Engineer: The target is a bacterial DUF433 domain-containing protein: MSTERFQPTEHPHVDKILGASGIWQAVIKGTYVRVWALVGCHKRGMDEWEILRGFPTITAAQLCDALSYYNDHKDEIEAFIEKNERAYDGLLNEEQEVKT

The starting nanobody, numbered sequentially, is: EVQLVESGGGTVQPGGSLRLSCEVSGTGFVILRMGWDRQAPGKQRELVATITHTGKTKYADSVKGRFAISRDKDKNTVYLEMNNLKPEDTAVYYCDVKFLSGEDGELGRSWGQGTQVTVSS

The two are predicted to dock like this:
């Protein structure tokens, strides 16, 4: 990622970042923490304490705003979750069987 | 940075048992899934077993009923209990961890250096 550009959203703690690939992603304002990653943790059943321990640069208010952003932008965020999980192991975590 | 330390490999006779362990250390990440791969000489690497954050397990067909994966959440440690070992289980076993970077939330995956398991009469 060689060039980055930021754009605010209607959510005060969420910005969009333009990566070198030309794809816009939602991040926590002032950080590079992807909203889809935080939402993914929440959907896996992690509570607030677990998530904040893993992402020490963000606050509870920022996490709440990321979840709120998700509720306004579900298709966007779910597409990123699915794309990234598929790219890393070729399987959906909770519904795929282990292949030989 | 995610660091993996495997242990528990060795040589056993057919029908024997071994327990592998992998301790995941480091800071600034969220573990999503842990597991084990193996690679026998001249064979492709294969996924043996996985366990998710919620404790869901999956196994390769070749090891079902003989191997059991478990984890200790407090220590970020995953275990593979291998029972009724067969010569075809001889391989290097790799700890296999999927995580999120706490810095930017990007997915990552790491493998350990591997531990040798040899099953011979």
């Amino acid at each position: 990622m060689s060039t980055e550009r930021f754009q605010p959203t209607e959510h005060p703690h969420v910005d969009k970042i333009l990566g070198a690939s030309g794809i816009w992603q939602a991040v926590i304002k002032g950080t590079y923490v992807r909203v889809w990653a935080l939402v993914g943790c929440h959907k896996r059943g992690m509570d607030e304490w677990e998530i904040l321990r893993g992402f020490p640069t963000i606050t509870a208010a920022q996490l709440c705003d990321a979840l709120s952003y998700y509720n306004d932008h579900k298709d966007e965020i779910e597409a990123f979750i699915e794309k990234n999980e598929r790219a890393y192991d070729g399987l959906l975590n909770e519904e795929q069987e282990v292949k030989t | 940075e995610v660091q993996l330390v495997e242990s528990g490999g060795g040589t056993v006779q057919p029908g024997g048992s071994l327990r592998l362990s992998c301790e995941v250390s480091g800071t600034g990440f969220v573990i999503l899934r842990m597991g084990w791969d193996r690679q026998a000489p001249g064979k492709q690497r294969e996924l043996v077993a996985t366990i998710t954050h919620t404790g869901k397990t999956k196994y390769a067909d070749s090891v079902k009923g003989r191997f059991a994966i478990s984890r200790d959440k407090d220590k970020n440690t995953v275990y593979l209990e291998m029972n009724n070992l067969k010569p075809e289980d001889t391989a290097v076993y790799y700890c296999d961890v999927k995580f999120l970077s706490g810095e930017d939330g990007e997915l990552g995956r790491s493998w350990g250096q591997g531990t040798q398991v040899t099953v011979s009469s």

Analyst: All structures and outcomes here are computed predictions about the interface, not measurements.

Engineer: Is the K58G+L100W+S101G mutant a stronger or weaker binder than the start?

Analyst: Far weaker, by prediction, so the start remains our working design. Binder Leu100 rests against target Ala37 and Phe55, while Lys58 and Ser101 only graze the target. The mutant has no reliable pose. Tryptophan may be too bulky there, but its effect is not isolated.

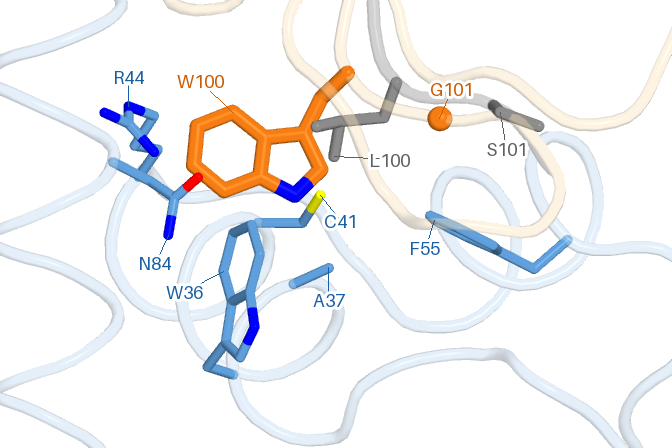
L100W+S101G near target Ala37 and Phe55, with old side chains gray, new ones orange and target residues blue. Here and below, any dashes link polar atoms that lie close in one sampled model; the text follows the consensus of the predictions, so the two can differ.

Engineer: Imagine changing only H53Y. How would affinity compare?

Analyst: Predicted affinity is higher, and H53Y is kept. In CDR2, histidine contacts target Met46. Tyrosine also reaches target Arg44 and Glu50, hydrogen bonding to the latter, which plausibly reflects its longer reach and hydroxyl. The pose shifts, bringing binder Arg33 against target Leu92.

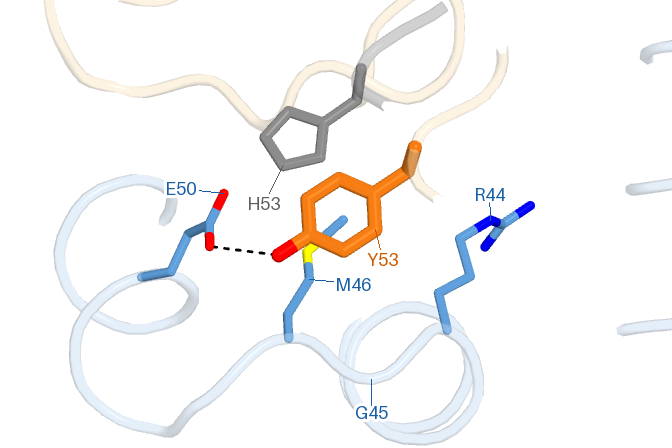
H53Y beside target Arg44, Met46 and Glu50.

Engineer: Does it bind better with L32E+D104G+G105L?

Analyst: No, it is predicted to bind worse. Binder Glu32 still meets target Arg44, but Gly104 gives up contact with target Tyr32 and a backbone hydrogen bond to Arg34, and Leu105 adds little. The binder shifts and forms other backbone bonds, which apparently do not compensate, while its Glu106 loses a salt bridge to target Arg34.

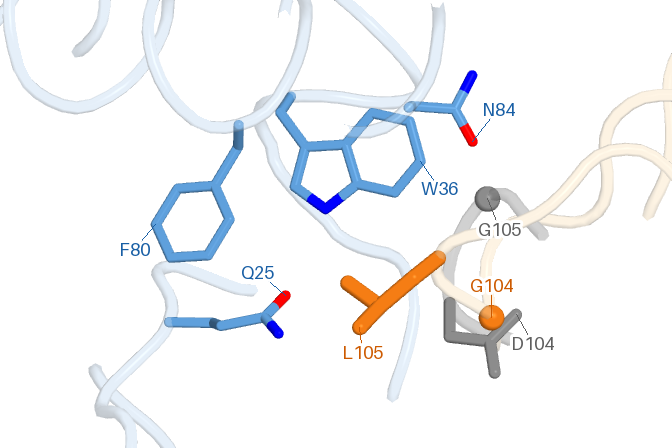
D104G+G105L near target Gln25, Trp36 and Asn84, with the old binder overlaid on the new pose.

Engineer: Does L32G make the binder less sticky?

Analyst: Yes, less sticky in the model. This CDR1 leucine lies against target Arg44, and glycine has no side chain to replace it. The pose moves and binder Arg33 leaves target Leu92, suggesting that leucine helps seat the binder.

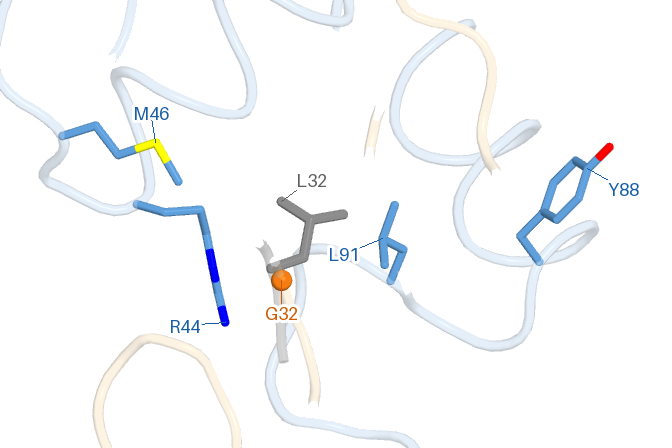
L32G near target Arg44 and Tyr88.

Engineer: Does R33V+S101F+G102Y lose or gain affinity?

Analyst: It loses a great deal of predicted affinity and cannot be placed confidently. Binder Ser101 and Gly102 originally skim the surface around target Phe55. Two aromatic rings may not fit there, though replacing binder Arg33, which touches target Leu92, could also matter.

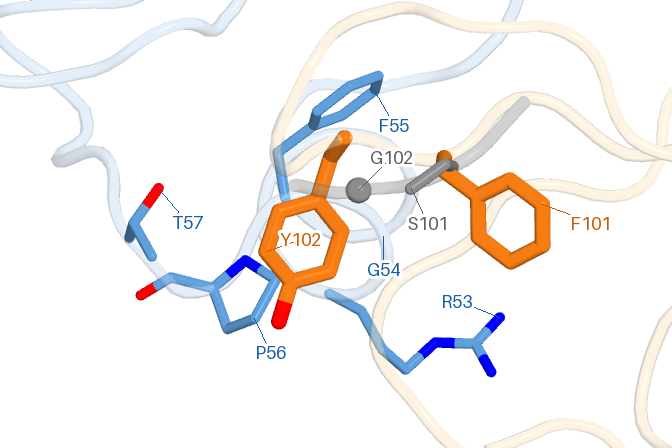
S101F+G102Y overlaid on the earlier pose, near target Phe55 and Pro56.

Engineer: Is S101N+G105T stronger or weaker than the working design?

Analyst: Stronger, by prediction, and both substitutions carry forward. In CDR3, Gly105 hardly engages the target, whereas threonine nestles against target Val33, Ala37 and Phe55 and hydrogen bonds to Arg34, including its backbone. Binder Asn101, like serine, only brushes target Phe55, so threonine is the likelier contributor, though untested alone. Binder Leu32 and Asp104 lose contacts in exchange.

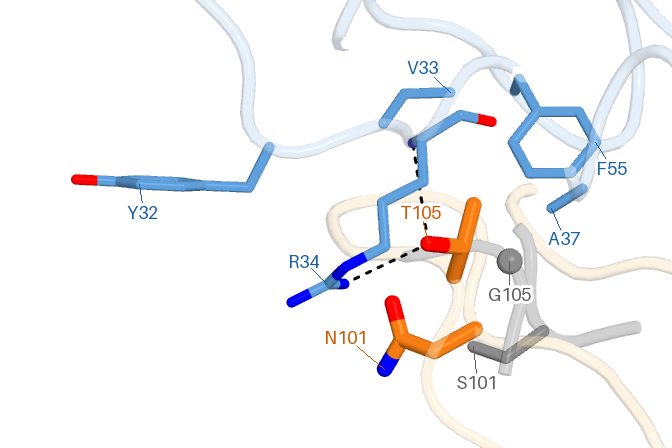
S101N+G105T beside target Val33, Arg34, Ala37 and Phe55.

Engineer: Suppose we add K98T+T105S+G108L. How does affinity compare?

Analyst: It is predicted to be higher, and all three join the working design. Binder position 98 trades a hydrogen bond to the backbone of target Tyr88 for packing against that residue. Binder Ser105 touches less than threonine but keeps the bond to target Arg34's backbone, and Leu108 makes no steady contact. As the pose shifts, binder Leu32 gains target Arg44 and Tyr88, and Leu100 gains target Phe55. That packing may explain the improvement, but no single substitution can claim it.

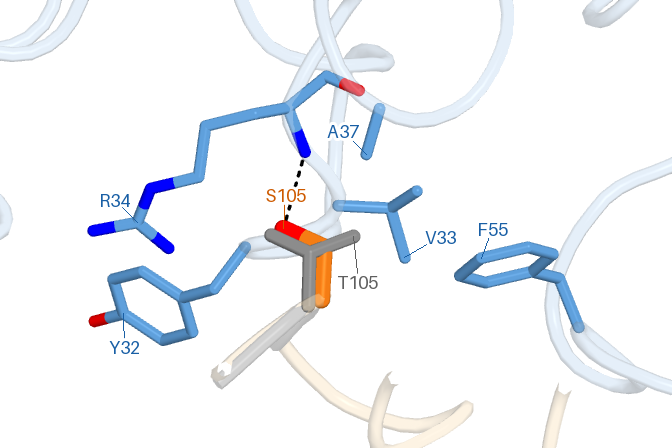
T105S beside target Val33, Arg34 and Ala37.

Engineer: Does Y53G+L100V improve binding?

Analyst: No, predicted binding is far worse. Binder Val100 still touches target Phe55, but Gly53 loses everything tyrosine had with target Arg44, Met46 and Glu50, which is probably the larger cost.

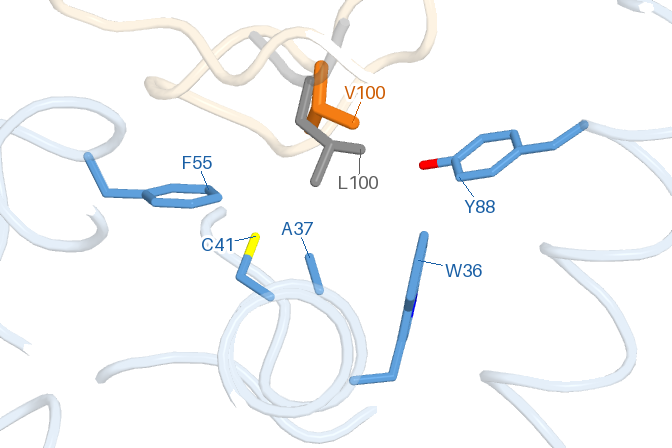
L100V near target Ala37, Phe55 and Tyr88.

Engineer: Is the binder less sticky with L32K+N101S+S105P?

Analyst: Yes, far less by prediction, with no dependable pose. Lysine would put a positive charge near target Arg44, and proline could distort the loop that bonds to target Arg34. Both explanations are inferences.

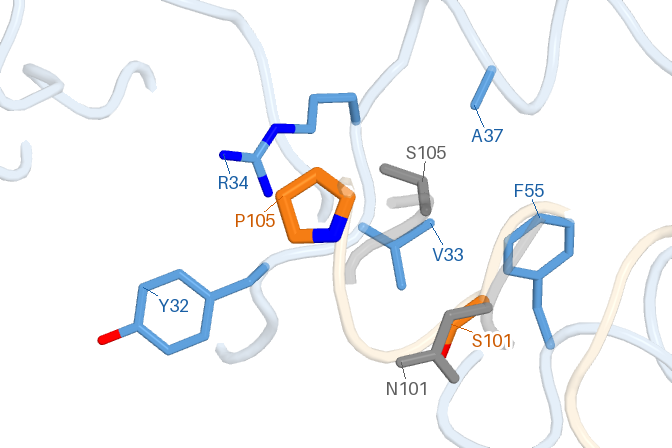
N101S+S105P overlaid on the earlier pose, near target Arg34 and Phe55.

Engineer: Does G28T+L107K gain or lose affinity?

Analyst: It loses heavily in the model. Binder Leu107 covers target Tyr88 and Leu91, a hydrophobic patch that likely suits lysine poorly, and lysine instead bonds to the backbone of target Asn84. Binder Thr28 gains contact with target Pro56, but neighboring Phe29 loses its backbone bond to target Gly54.

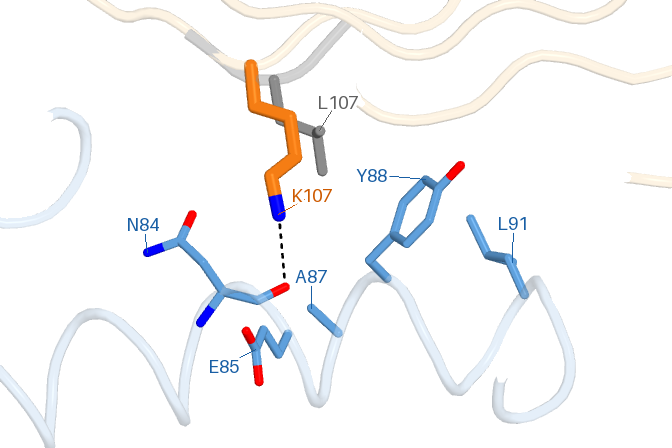
L107K near target Asn84, Tyr88 and Leu91.

Engineer: Is L32I+L100F+L107G a stronger or weaker binder?

Analyst: Much weaker, as computed, and its placement is uncertain. These three leucines contact target Arg44, Phe55, Tyr88 and Leu91. Reshaping two side chains and removing the third probably spoils that fit.

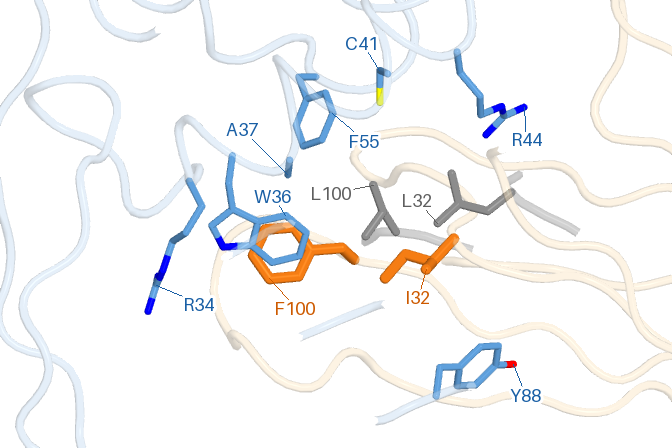
L32I+L100F near target Arg44, Phe55 and Tyr88.

Engineer: Picture the working design with R33S+S105Q. Where does its affinity fall?

Analyst: Lower, by prediction. Binder Gln105 keeps the bond to target Arg34's backbone and adds contacts with target Val33, Trp36, Ala37 and Phe55. However, the pose shifts, binder Leu100 leaves target Phe55, and position 33 leaves target Leu92. The longer glutamine may gain its contacts at a neighbor's expense.

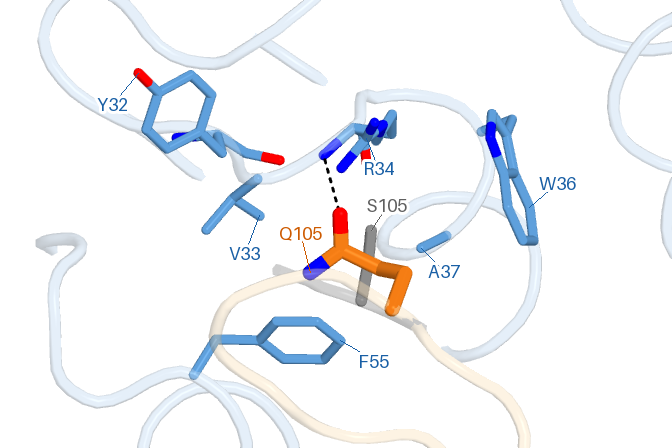
S105Q among target Val33, Arg34, Trp36 and Phe55.

Engineer: Does it bind better with D104N?

Analyst: No, predicted binding is about the same, so Asp104 stays. Asparagine retains the backbone hydrogen bond to target Arg34, although contact with target Tyr32 fades. A backbone bond needs no charged side chain, which may explain the tolerance.

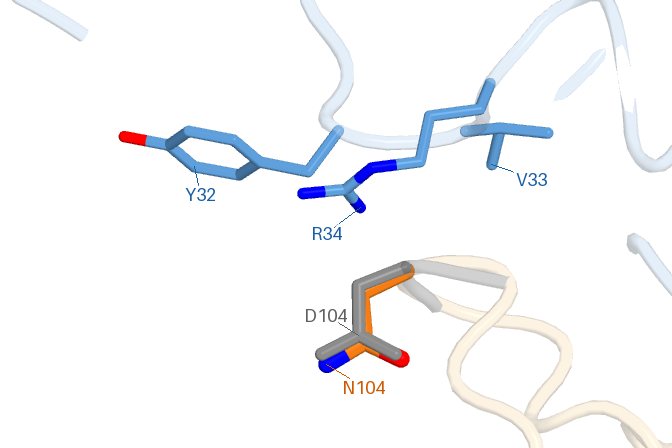
D104N beside target Tyr32, Val33 and Arg34.

Engineer: Does F29S+Y53N reduce stickiness?

Analyst: Yes, sharply, in the prediction. Binder Ser29 preserves the backbone bond to target Gly54, but Asn53 scarcely reaches target Arg44 and Met46 and loses Glu50. A new salt bridge from binder Lys73 to that glutamate apparently cannot make up the difference.

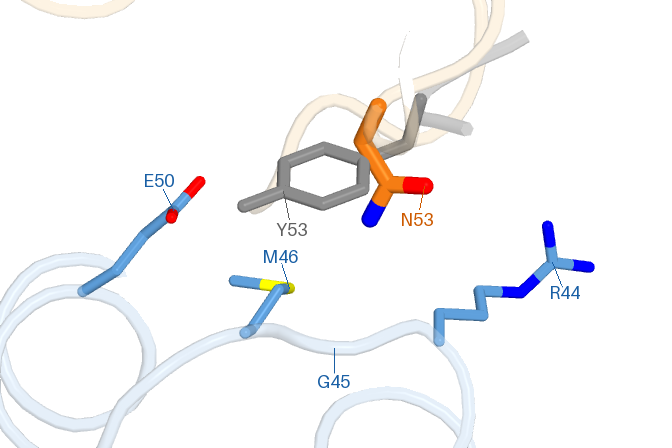
Y53N near target Arg44, Met46 and Glu50.

Engineer: Is affinity lost or gained with G28S+R33S?

Analyst: Neither, by prediction, and the working design stands. Binder Ser28 picks up target Pro56, while position 33 exchanges target Leu92 for Tyr88. The arginine therefore seems replaceable, at least in this pairing.

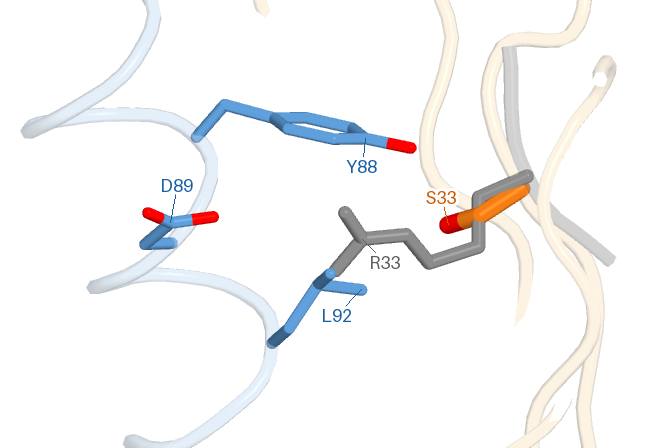
R33S near target Tyr88, Asp89 and Leu92.

Engineer: Is the R33K+L100I+S105F mutant stronger or weaker?

Analyst: It is predicted to be far weaker, with no trustworthy pose. Phenylalanine may crowd the spot where binder Ser105 meets target Arg34, but the substitutions facing target Leu92 and Phe55 could share the blame.

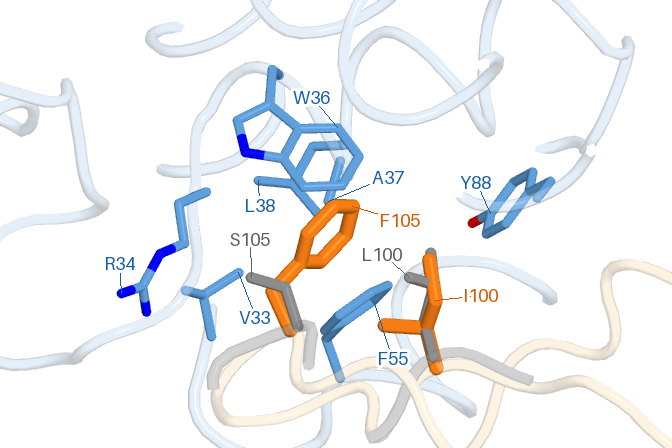
L100I+S105F overlaid on the earlier pose, near target Arg34, Ala37 and Phe55.

Engineer: Imagine F29V+T50I+G102R instead. How would affinity compare?

Analyst: Expected affinity is much lower. Binder Arg102 reaches target Pro56, but the pose shifts, position 29 loses its backbone bond to target Gly54, and Val30 leaves target Cys41. Binder position 50 has little contact either way. Displacement of CDR1 is a plausible cause.

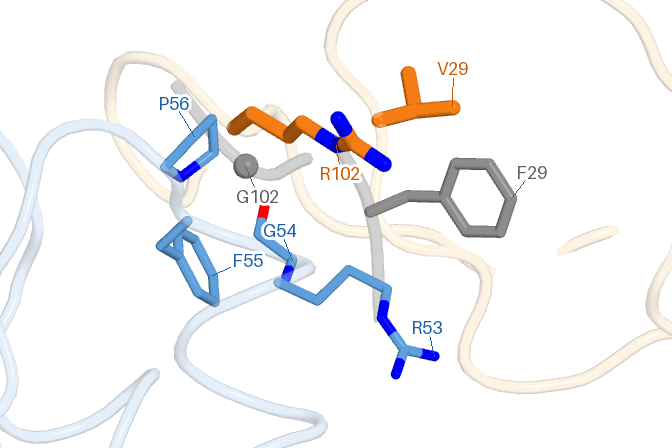
F29V+G102R near target Gly54, Phe55 and Pro56.

Engineer: Which design is best overall?

Analyst: The one carrying H53Y+K98T+S101N+G105S+G108L, predicted to bind far better than the start, with a confidently modelled interface: EVQLVESGGGTVQPGGSLRLSCEVSGTGFVILRMGWDRQAPGKQRELVATITYTGKTKYADSVKGRFAISRDKDKNTVYLEMNNLKPEDTAVYYCDVTFLNGEDSELLRSWGQGTQVTVSS

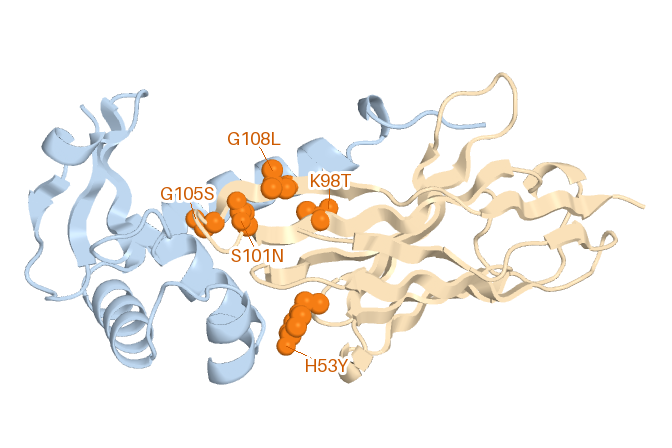
The final complex, with the target pale blue, the binder pale orange and substituted side chains as orange spheres.

Engineer: What does this target want from a binder?

Analyst: The predictions favor hydrophobic packing edged with hydrogen bonds. The clearest single-substitution evidence supports binder Tyr53, spanning target Arg44, Met46 and Glu50, and binder Leu32, against target Arg44 and Tyr88. Aliphatic binder Val30 and Leu100 cover target Phe55, while Thr98 and Leu107 meet target Tyr88. At binder position 105, a small hydroxyl side chain, serine or threonine, appears to suit target Arg34. Binder positions 29 and 104 contribute backbone bonds to target Gly54 and Arg34.

The predictions disfavor stripping the side chain from binder Leu32. They also disfavor mutants that shrink binder Tyr53, replace Leu100 or Leu107, charge position 32, or add bulk at 102 or 105, although those lessons come from combined substitutions and are less certain.